Student: How does one small helical binder cover a greasy strip on a target's helices when acidic and basic side chains crowd its edges? Oily side chains should suit the strip, but each charge at the rim needs an opposite partner. The target is a TetR/AcrR family transcriptional regulator from Eubacteriales, perhaps one domain of it, and such proteins typically bind DNA.
Target sequence: MNENDLRVIKTLEAVESSFLDMLEELPFEKITVRELSRRAKINTGTFYLHFQNIDDLHDRLIQVFLDKFIASMDYFPLFLTQPEQFLDKLKDTIHQNLDHCCRLFRHRDMSLSEPYLIKLLTKKIYESCPLENSRENDIRLEAVLTSLLHMNLKYDQECPEIIQKVFSDMIRGLF
Starting binder, 70 residues: SFFSLIRLALRIQRYVDENPDEDAVERWFERLIREQRERGAIDDDDEELLRYVFRIFRRRARRRRRRARR

Co-folded model of the target and the binder:
Amino acid sequence: MNENDLRVIKTLEAVESSFLDMLEELPFEKITVRELSRRAKINTGTFYLHFQNIDDLHDRLIQVFLDKFIASMDYFPLFLTQPEQFLDKLKDTIHQNLDHCCRLFRHRDMSLSEPYLIKLLTKKIYESCPLENSRENDIRLEAVLTSLLHMNLKYDQECPEIIQKVFSDMIRGLF
Amino acid sequence: SFFSLIRLALRIQRYVDENPDEDAVERWFERLIREQRERGAIDDDDEELLRYVFRIFRRRARRRRRRARR
């Protein structure tokens, strides 16, 4: 890790708590760099070295959260072999992060993050599973991961066990 | 379902934020939970977590309203 990456990480850590507090206290459009910098105990010059504006900061914090969220999942080896157990552990991971997600996405459409999340999941699955990196498997992963993220949108009225079984059947059938 | 729970929690947060009548909010929340249970969309663990974050969301909304009145 180079020193520039470490400085960005330290600045993000300094501003995250203050930014999340301000998201709860104020409409998003009333959050200013000046007040955020004051609360985070950085000068505005330091802010602008790393971020273009408050929206850019918010995007970066979401990316860092998603990176950490996916990195914390040490059960990706289960994805192909025990998809039901993978989904159970994923549920636990979501449970552990629910409040933080709600704070971070408070004024955001989560669907805007789906392409990045699919990219992270795909990378992690290839890193963790005995799966050949091929065009066929890229397409298979896109299909199942898109389905994983969108089944709740269309079939949110169904018993979760039915959705989990169908998803598990898809994984077993395609891989 | 994994993101279904996050979306539900975000919906609850938004309702709490937008509606200052705490008794009406609690009745709405209880009806929502009942509906999700009847459909089989959430289980006991999900409900426990949603009740926990609901208390947090209300606490934060109360703080925000007190701050706005000053």
């Amino acid at each position: 890790m180079n020193e520039n990456d470490l400085r960005v990480i330290k600045t993000l850590e300094a501003v995250e708590s203050s930014f999340l507090d301000m998201l709860e206290e104020l409409p998003f459009e009333k959050i200013t760099v000046r007040e955020l910098s004051r609360r985070a105990k950085i000068n505005t010059g330091t802010f602008y070295l790393h971020f273009q504006n408050i929206d850019d900061l918010h995007d970066r914090l979401i990316q860092v959260f998603l990176d950490k969220f996916i990195a914390s999942m040490d059960y990706f080896p289960l994805f192909l072999t025990q998809p039901e157990q993978f989904l159970d552990k994923l549920k636990d991971t979501i449970h552990q992060n629910l409040d933080h997600c709600c704070r971070l996405f408070r004024h955001r459409d989560m669907s805007l993050s789906e392409p990045y999340l699919i990219k992270l999941l795909t990378k992690k699955i290839y890193e963790s599973c005995p799966l050949e990196n091929s065009r066929e498997n890229d397409i298979r992963l896109e299909a199942v991961l898109t389905s994983l993220l969108h089944m709740n949108l269309k079939y949110d009225q169904e018993c979760p066990e039915i959705i989990q079984k169908v998803f598990s059947d898809m994984i077993r059938g395609l891989f | 379902s994994f993101f279904s729970l996050i979306r539900l929690a975000l919906r609850i947060q938004r309702y709490v934020d937008e509606n200052p009548d705490e008794d009406a909010v609690e009745r709405w929340f209880e009806r929502l939970i009942r509906e999700q249970r009847e459909r089989g969309a959430i289980d006991d663990d999900d409900e426990e977590l949603l009740r926990y974050v609901f208390r947090i969301f209300r606490r934060r909304a109360r703080r925000r309203r007190r701050r706005a009145r000053r």

Tutor: Keep one caution in mind: both the structures and the verdicts here are computed, from modelled complexes judged at the interface, and nothing has been measured. Each trial is compared with the running best, which at first is the starting binder.

Student: The first trial makes three swaps in the binder: methionine in place of Ile6, tyrosine in place of Arg60 and lysine in place of Arg63. Ile6, on helix 1, packs against the target's Ile94, Leu98, Cys101 and Met110. Arg60, on helix 3, pairs with the target's Glu24 and Asp99, though it sits near Arg103. Arg63 only grazes Glu24. In which direction does this push predicted binding?

Tutor: Downward, by a large margin, so the running best stays. The model finds no reliable placement for the new side chains. One likely factor is that tyrosine lacks the positive charge Arg60 offers to two acids, but the three swaps can't be separated.

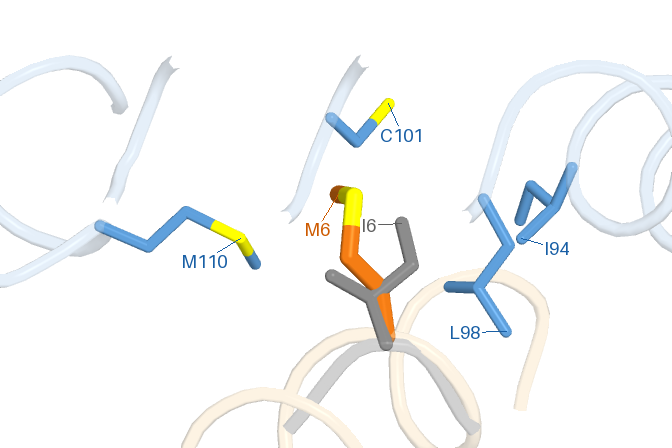
Methionine (orange) in place of the binder's Ile6 (gray), with the target's Ile94, Leu98, Cys101 and Met110 in blue. Each close-up shows one of several predicted models, with close polar atoms joined by dashes; the text counts only contacts that most of the models share.

Student: Next come alanine in place of Ser1, glutamate in place of Arg60 and proline in place of Arg64. Ser1 hydrogen-bonds to the target's Asn152, Arg60 has the acid pairings just described, and Arg64's side chain hydrogen-bonds to the backbone of Glu24 while packing on Glu25. What's the predicted verdict?

Tutor: Unfavourable, with much weaker predicted binding; the running best is unchanged. Again the modelled interface is too uncertain to read contacts from. Glutamate at 60 would probably repel Glu24 and Asp99, where arginine attracted them.

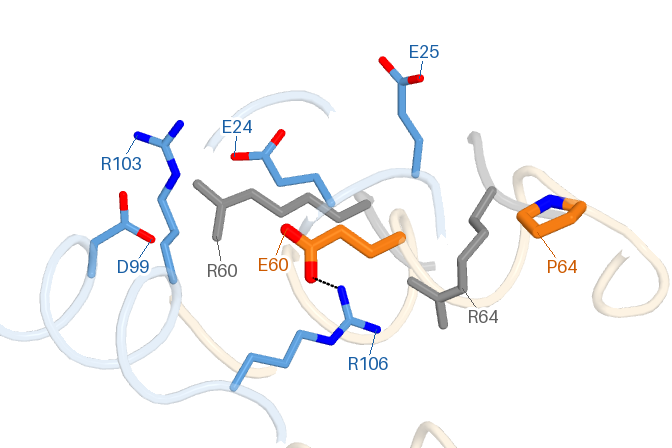
Glutamate in place of Arg60 and proline in place of Arg64, near the target's Glu24, Glu25, Asp99, Arg103 and Arg106.

Student: Now leucine in place of Phe3, alanine in place of Glu38 and isoleucine in place of Ala41. Phe3 packs on the target's Met110, Leu117 and Leu149. Glu38 has no steady contact, and Ala41, in a loop, lightly touches Asp156, Glu158 and Pro160. Is it correct to say that this variant outperforms the running best in predicted binding?

Tutor: Correct; it is predicted to do better, and all three swaps carry forward. Leu3 now packs on Leu149 and Asn152, and Ile41 packs on Gln157 and Glu158. Elsewhere, the binder's Phe2 reaches Asn152, Ser4 hydrogen-bonds to the backbone of Asp156, and Arg7 forms a salt bridge with Asp156. Isoleucine's larger side chain probably gives the loop more to pack with than alanine did, though the gain belongs to the trio.

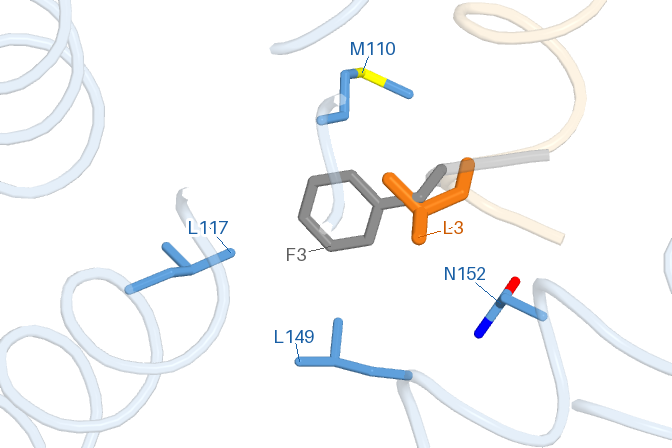
Leucine in place of Phe3, with the target's Met110, Leu117, Leu149 and Asn152.

Student: From that new running best, glutamate goes in place of Ile6 and histidine in place of Leu49. Ile6 packs on the target's Ile94, Leu98 and Met110; Leu49, on helix 3, packs on His95 and Leu98. In which direction does predicted binding go?

Tutor: Sharply downward, and neither swap is kept. The model no longer gives a dependable pose. A negative charge at position 6 would face mostly oily target side chains, which is a plausible cost.

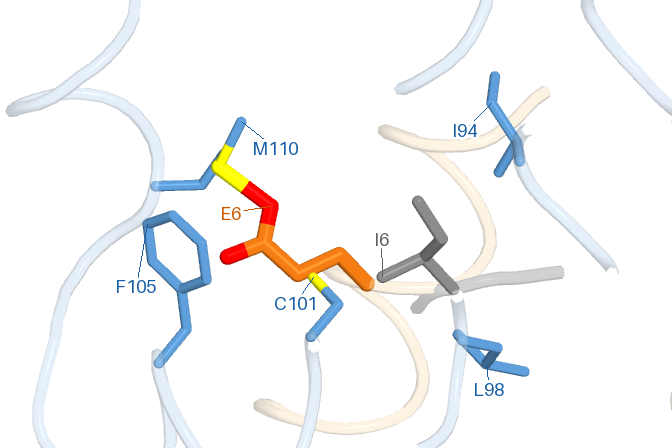
Glutamate in place of Ile6, facing the target's Ile94, Leu98, Cys101, Phe105 and Met110.

Student: The next trial puts tyrosine in place of Phe2 and phenylalanine in place of Leu10. Phe2 packs on the target's Leu90, Ile94, Leu148, Leu149 and Asn152, and its backbone hydrogen-bonds to Asn152. Leu10 packs on Cys102, Phe105 and Met110. What's the verdict?

Tutor: Unfavourable: predicted binding is far weaker, and the running best stands. Tyr2 keeps none of those contacts and packs only on Leu87. Phe10 keeps its predecessor's contacts and adds Cys101, while the binder's Val53 loses Leu98. Tyrosine's polar hydroxyl may suit this oily patch less well than phenylalanine.

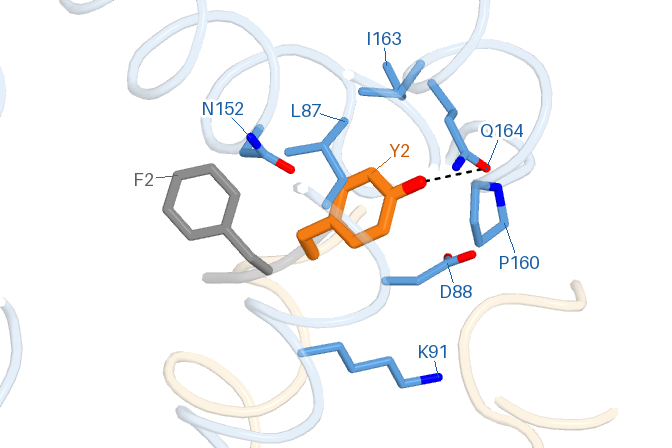
Tyrosine in place of Phe2, with the target's Leu87, Asp88, Lys91, Asn152, Pro160, Ile163 and Gln164.

Student: Position 2 again: proline in place of Phe2, with serine in place of Asp45. Phe2 has the broad oily contacts you just heard about, and Asp45 merely brushes the target's His95. Does this variant outperform the running best in predicted binding?

Tutor: Yes, it is predicted to outperform it, and both swaps carry forward. Yet Pro2 packs only on Leu90 and Lys91, and Ser45 just brushes Lys91 and His95. The binder also loses Ser1's packing on Asn152, Ser4's hydrogen bond to the backbone of Asp156, and Gln13's hydrogen bond to Arg106. The contacts don't explain this gain.

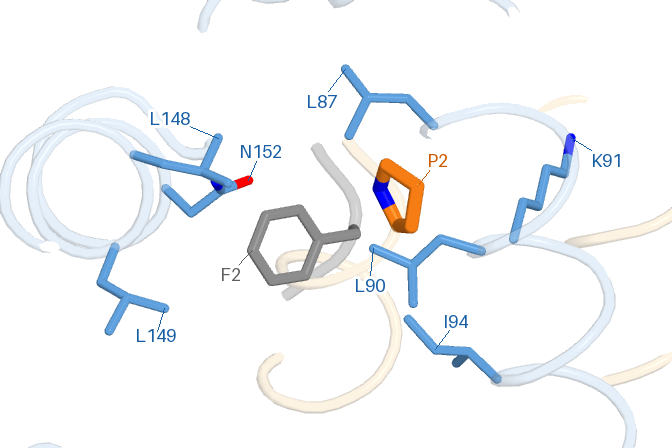
Proline in place of Phe2, among the target's Leu87, Leu90, Lys91, Ile94, Leu148, Leu149 and Asn152.

Student: Then glycine in place of Ser1, isoleucine in place of Leu32 and valine in place of Leu49. Ser1 hydrogen-bonds to the target's Asn152, Leu32 has no steady contact, and Leu49 packs on His95 and Leu98. Which way does predicted binding move?

Tutor: Upward, so these three swaps join the running best. Gly1 bonds to Asn152 through its backbone, and Val49 still packs on His95 and Leu98. The binder's Val53 and Ile56 both gain packing on Asp99. The smaller valine may let helix 3 settle closer, but no single swap can take the credit.

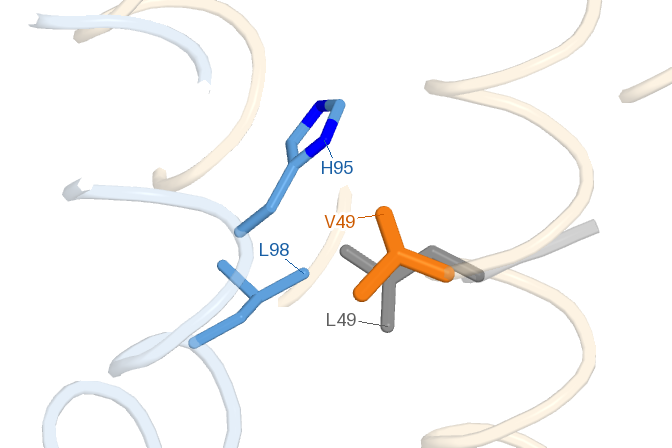
Valine in place of Leu49, beside the target's His95 and Leu98.

Student: Now methionine in place of Gln36, glutamate in place of Asp46 and valine in place of Leu50. Gln36 hydrogen-bonds to the target's Gln157. Asp46 forms a salt bridge with Lys91 and hydrogen-bonds to His95, while Leu50 just touches Leu98. What's the verdict?

Tutor: Unfavourable, with a large predicted loss; nothing is kept. Met36 only grazes Gln157, and Val50 touches nothing steadily. Glu46 still packs on Lys91 and His95 but loses both the salt bridge and the hydrogen bond, even as the binder's Leu5 gains packing on His95. Glutamate has aspartate's charge on a longer side chain, so length may be the trouble.

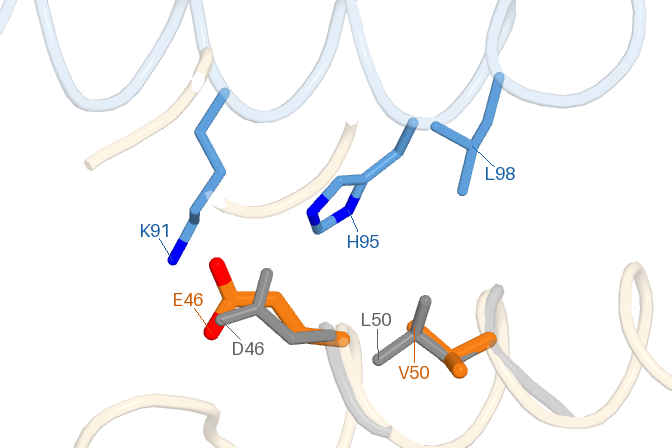
Glutamate in place of Asp46 and valine in place of Leu50, with the target's Lys91, His95 and Leu98.

Student: Next, glycine in place of Ile6, serine in place of Arg39 and alanine in place of Leu50. Ile6 packs on the target's Ile94, Leu98, Cys101 and Met110. Arg39 hydrogen-bonds to and packs on Gln157, and Leu50 lightly touches Leu98. Is this variant predicted to outperform the running best?

Tutor: No; it is predicted to underperform badly, and the running best remains. The modelled arrangement is not trustworthy enough to list new contacts. Glycine has no side chain to fill the space beside those oily residues, which probably hurts.

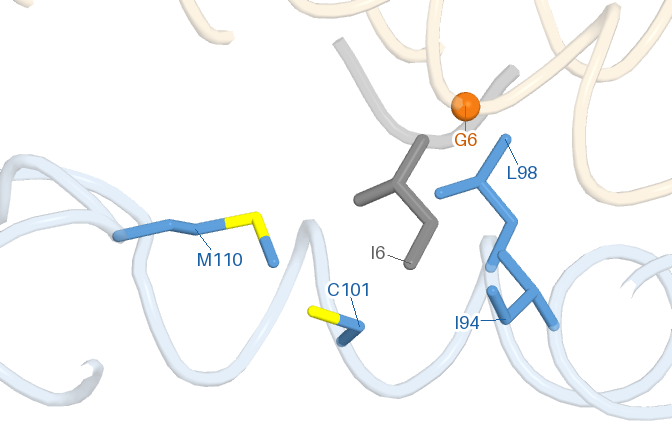
Glycine in place of Ile6, near the target's Ile94, Leu98, Cys101 and Met110.

Student: This trial brings arginine in place of Gln13, glutamate in place of Asp43 and glycine in place of Arg63. Gln13's side chain hydrogen-bonds to the backbone of the target's Cys102. Asp43 has a salt bridge with Lys91, and Arg63 has one with Glu24. In which direction does predicted binding move?

Tutor: Downward, plainly but not drastically, so the swaps are dropped. Arg13 keeps the bond to Cys102 and gains a salt bridge with Glu24, but it now packs against Arg106. Glu43 keeps its salt bridge; Gly63 loses its own. Like charges at Arg13 and Arg106 are a likely cost.

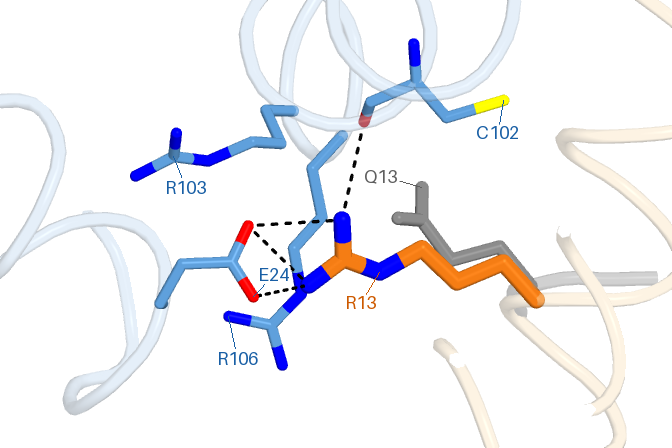
Arginine in place of Gln13, with the target's Glu24, Cys102, Arg103 and Arg106.

Student: Two swaps on helix 1 follow: valine in place of Arg7 and glutamate in place of Ala9. Arg7 packs on the target's Leu153, and Ala9 packs on Leu98. What's the verdict?

Tutor: Unfavourable, with much weaker predicted binding, and the running best holds. The prediction doesn't settle on an interface. Glutamate would set a charge against oily Leu98, a plausible problem, though valine may contribute too.

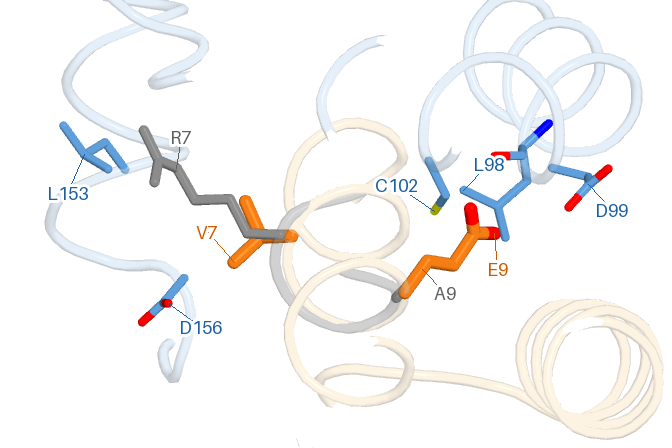
Valine in place of Arg7 and glutamate in place of Ala9, laid onto the earlier design's pose, with the target's Leu98, Asp99, Cys102, Leu153 and Asp156.

Student: Then aspartate in place of Leu3, histidine in place of Asp46 and tyrosine in place of Phe57. Leu3 packs on the target's Leu149 and Asn152, Asp46 holds Lys91 and His95, and Phe57 packs on Cys102. Does the variant outperform the running best in predicted binding?

Tutor: No, it falls far short in the predictions, and nothing carries forward. Its contacts can't be assigned with confidence. Histidine lacks the firm negative charge that pairs with Lys91, so that loss may matter, but the swaps are not isolated.

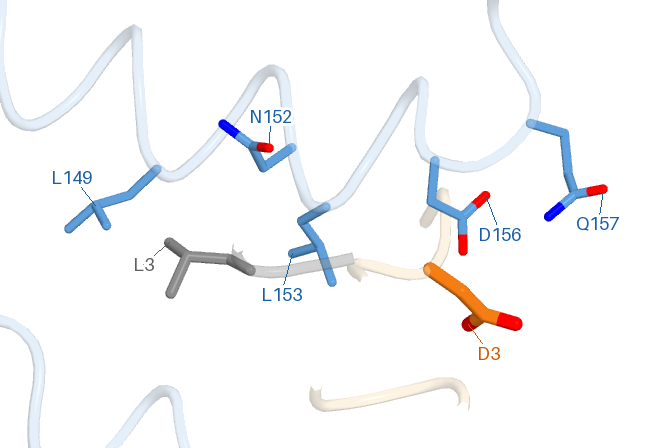
Aspartate in place of Leu3, laid onto the earlier design's pose, with the target's Leu149, Asn152, Leu153, Asp156 and Gln157.

Student: Now lysine in place of Ile6, tyrosine in place of Arg64 and aspartate in place of Arg67. Ile6 has its oily contacts, Arg64 sits close to the like-charged Arg106 of the target, and Arg67 packs on Glu25. Which way does predicted binding go?

Tutor: Steeply downward; the running best is untouched. The model can't place this interface securely either. Lysine would bring a charge to the oily patch that Ile6 covers, a likely penalty whatever the other two swaps do.

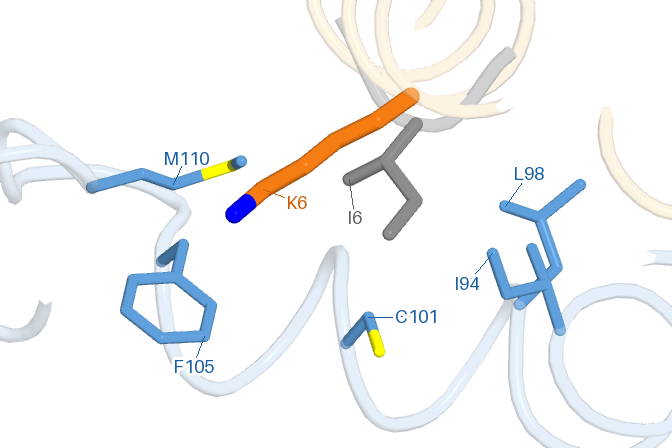
Lysine in place of Ile6, laid onto the earlier design's pose, with the target's Ile94, Leu98, Cys101, Phe105 and Met110.

Student: Leucine in place of Ala9 is paired with tyrosine in place of Arg39. Ala9 packs on the target's Leu98; Arg39 hydrogen-bonds to and packs on Gln157. What's the verdict?

Tutor: Unfavourable, and by a wide predicted margin, so both swaps are set aside. Leu9 packs on Leu98 and Cys102, but Tyr39 has no steady contact. The binder's Ile6 loses Leu98, and Val53 loses Leu98 and Asp99. Leucine's extra bulk may crowd out those neighbours.

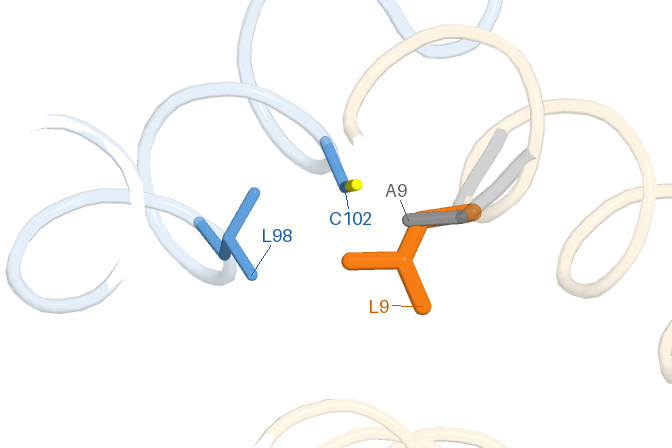
Leucine in place of Ala9, with the target's Leu98 and Cys102.

Student: Asparagine in place of Ser45 comes with glutamate in place of Asp46. Ser45 brushes the target's Lys91 and His95; Asp46 has the salt bridge with Lys91 and the hydrogen bond to His95. Is this predicted to beat the running best?

Tutor: No; it is predicted to be far worse, and the running best stays. Asn45 brushes only His95. Glu46 packs on His95 but loses its hydrogen bond there and all its contact with Lys91, while the binder's Leu5 gains packing on His95. As before, the longer acid may fit poorly here.

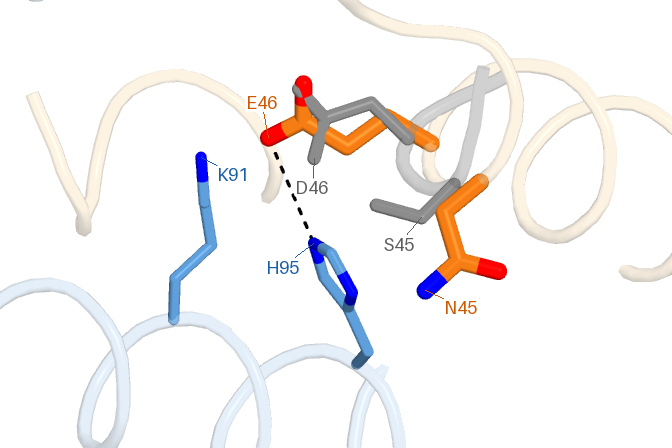
Asparagine in place of Ser45 and glutamate in place of Asp46, beside the target's Lys91 and His95.

Student: Next: serine in place of Leu3, lysine in place of Ile41 and lysine in place of Arg64. Leu3 packs on the target's Leu149 and Asn152, Ile41 on Gln157 and Glu158, and Arg64 lies near Arg106. In which direction is binding predicted to shift?

Tutor: Downward, a plain loss, and none of the swaps is kept. Ser3 only grazes Asn152. Lys41 packs on Asp156 and hydrogen-bonds to its backbone, and Lys64 grazes Glu24 and Glu25. The binder's Gln13 gains a hydrogen bond to Arg106, but Ser4 loses its packing on Asp156 and Gln36 its hydrogen bond to Gln157. Serine is probably too small and polar to replace leucine's packing.

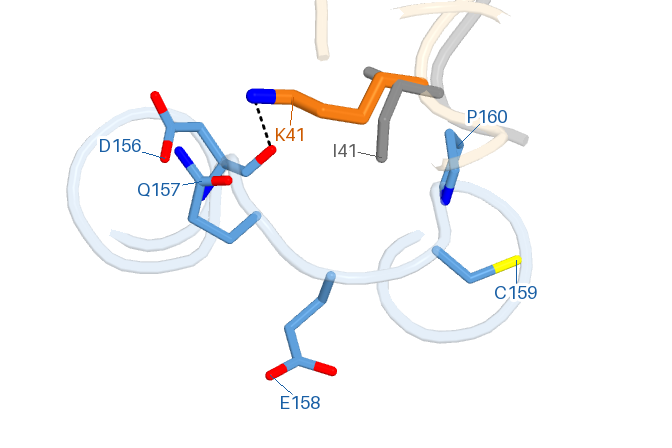
Lysine in place of Ile41, near the target's Asp156, Gln157, Glu158, Cys159 and Pro160.

Student: Valine in place of Leu5 and threonine in place of Arg39 are next. Leu5 lightly touches the target's Ile94, His95 and Leu98, while Arg39 hydrogen-bonds to and packs on Gln157. What's the verdict?

Tutor: Neutral: predicted binding is about the same, so the running best is retained. Val5 packs on Leu98, and Thr39 has no steady contact. Gln13 gains a hydrogen bond to Arg106, while Ser4 loses its packing on Asp156. Small gains and losses may simply offset each other.

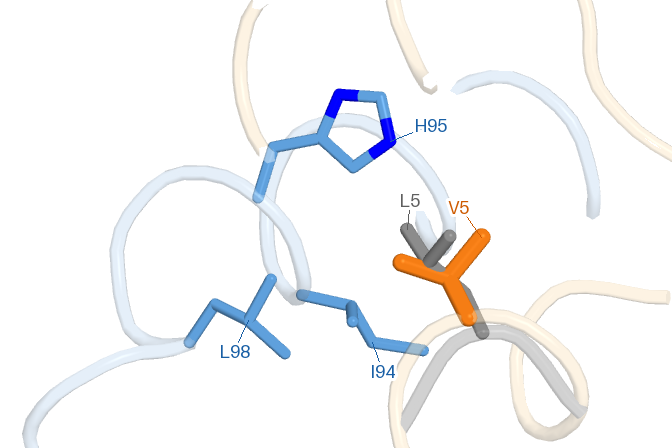
Valine in place of Leu5, with the target's Ile94, His95 and Leu98.

Student: And lysine in place of Pro2 with isoleucine in place of Val53? Pro2 packs on the target's Leu90, Lys91 and Ile94, and Val53 on Leu98 and Asp99. Does this variant outperform the running best in predicted binding?

Tutor: No; it is predicted to be worse, and the running best stands. Lys2 only grazes Asn152, while Ile53 keeps Val53's contacts. Gln13 gains a hydrogen bond to Arg106, but Asp46 loses its salt bridge with Lys91. A charged lysine is probably a poor match for the oily surface Pro2 covers.

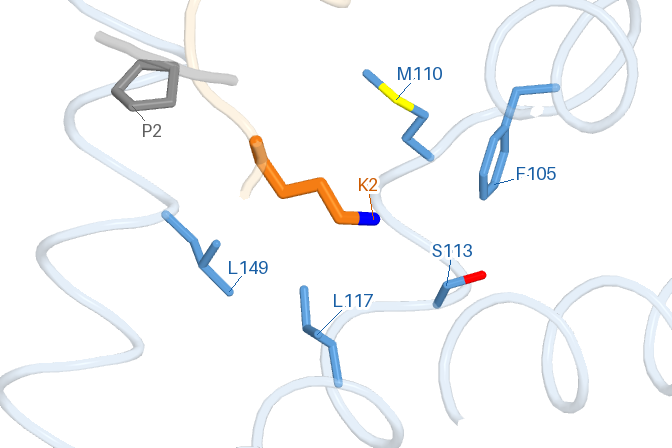
Lysine in place of Pro2, with the old binder laid onto the new pose and the target's Phe105, Met110, Ser113, Leu117 and Leu149 drawn.

Student: Which design is best overall, then?

Tutor: The one reached with glycine in place of Ser1, isoleucine in place of Leu32 and valine in place of Leu49, on top of the earlier accepted swaps. It is predicted to bind far better than the starting binder.
Final binder: GPLSLIRLALRIQRYVDENPDEDAVERWFERIIREQRARGIIDDSDEEVLRYVFRIFRRRARRRRRRARR

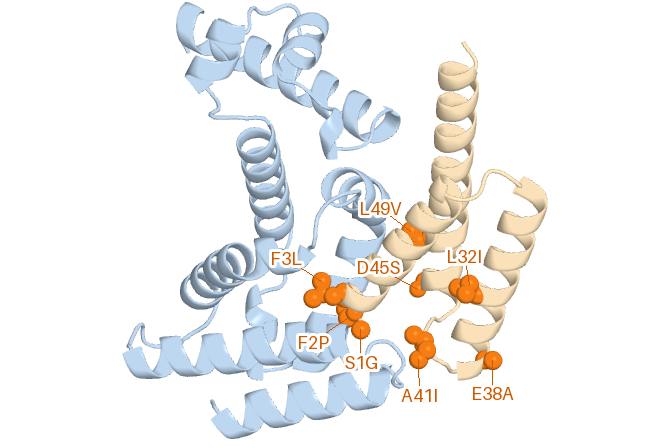
The whole final complex, with the target in pale blue, the binder in pale orange and the side chains that differ from the start as orange spheres.

Student: So what does this target want from a binder?

Tutor: The predictions favor an oily core on helix 1. Keep isoleucine at 6, against the target's Ile94, Leu98, Cys101 and Met110: methionine, glutamate, glycine and lysine there all came with large predicted losses. Keep leucine at 3 and 10, and something small at 9, where both glutamate and leucine accompanied large losses. At 2, proline fares better than phenylalanine, tyrosine or lysine in the trials, for reasons the contacts leave open.

Student: And helix 3 and the rim?

Tutor: Valine suits 49 and 53, facing His95, Leu98 and Asp99. Aspartate at 46 looks valuable for Lys91 and His95; even glutamate came with large losses twice. Keep a positive charge at 60 for Glu24 and Asp99, and avoid adding one at 13, near Arg106. In the loop, isoleucine at 41 looks better than alanine or lysine. Position 39 seems more forgiving, since threonine appeared in a neutral trial. Every trial combined swaps, so these are leanings about positions, not proof for any one residue.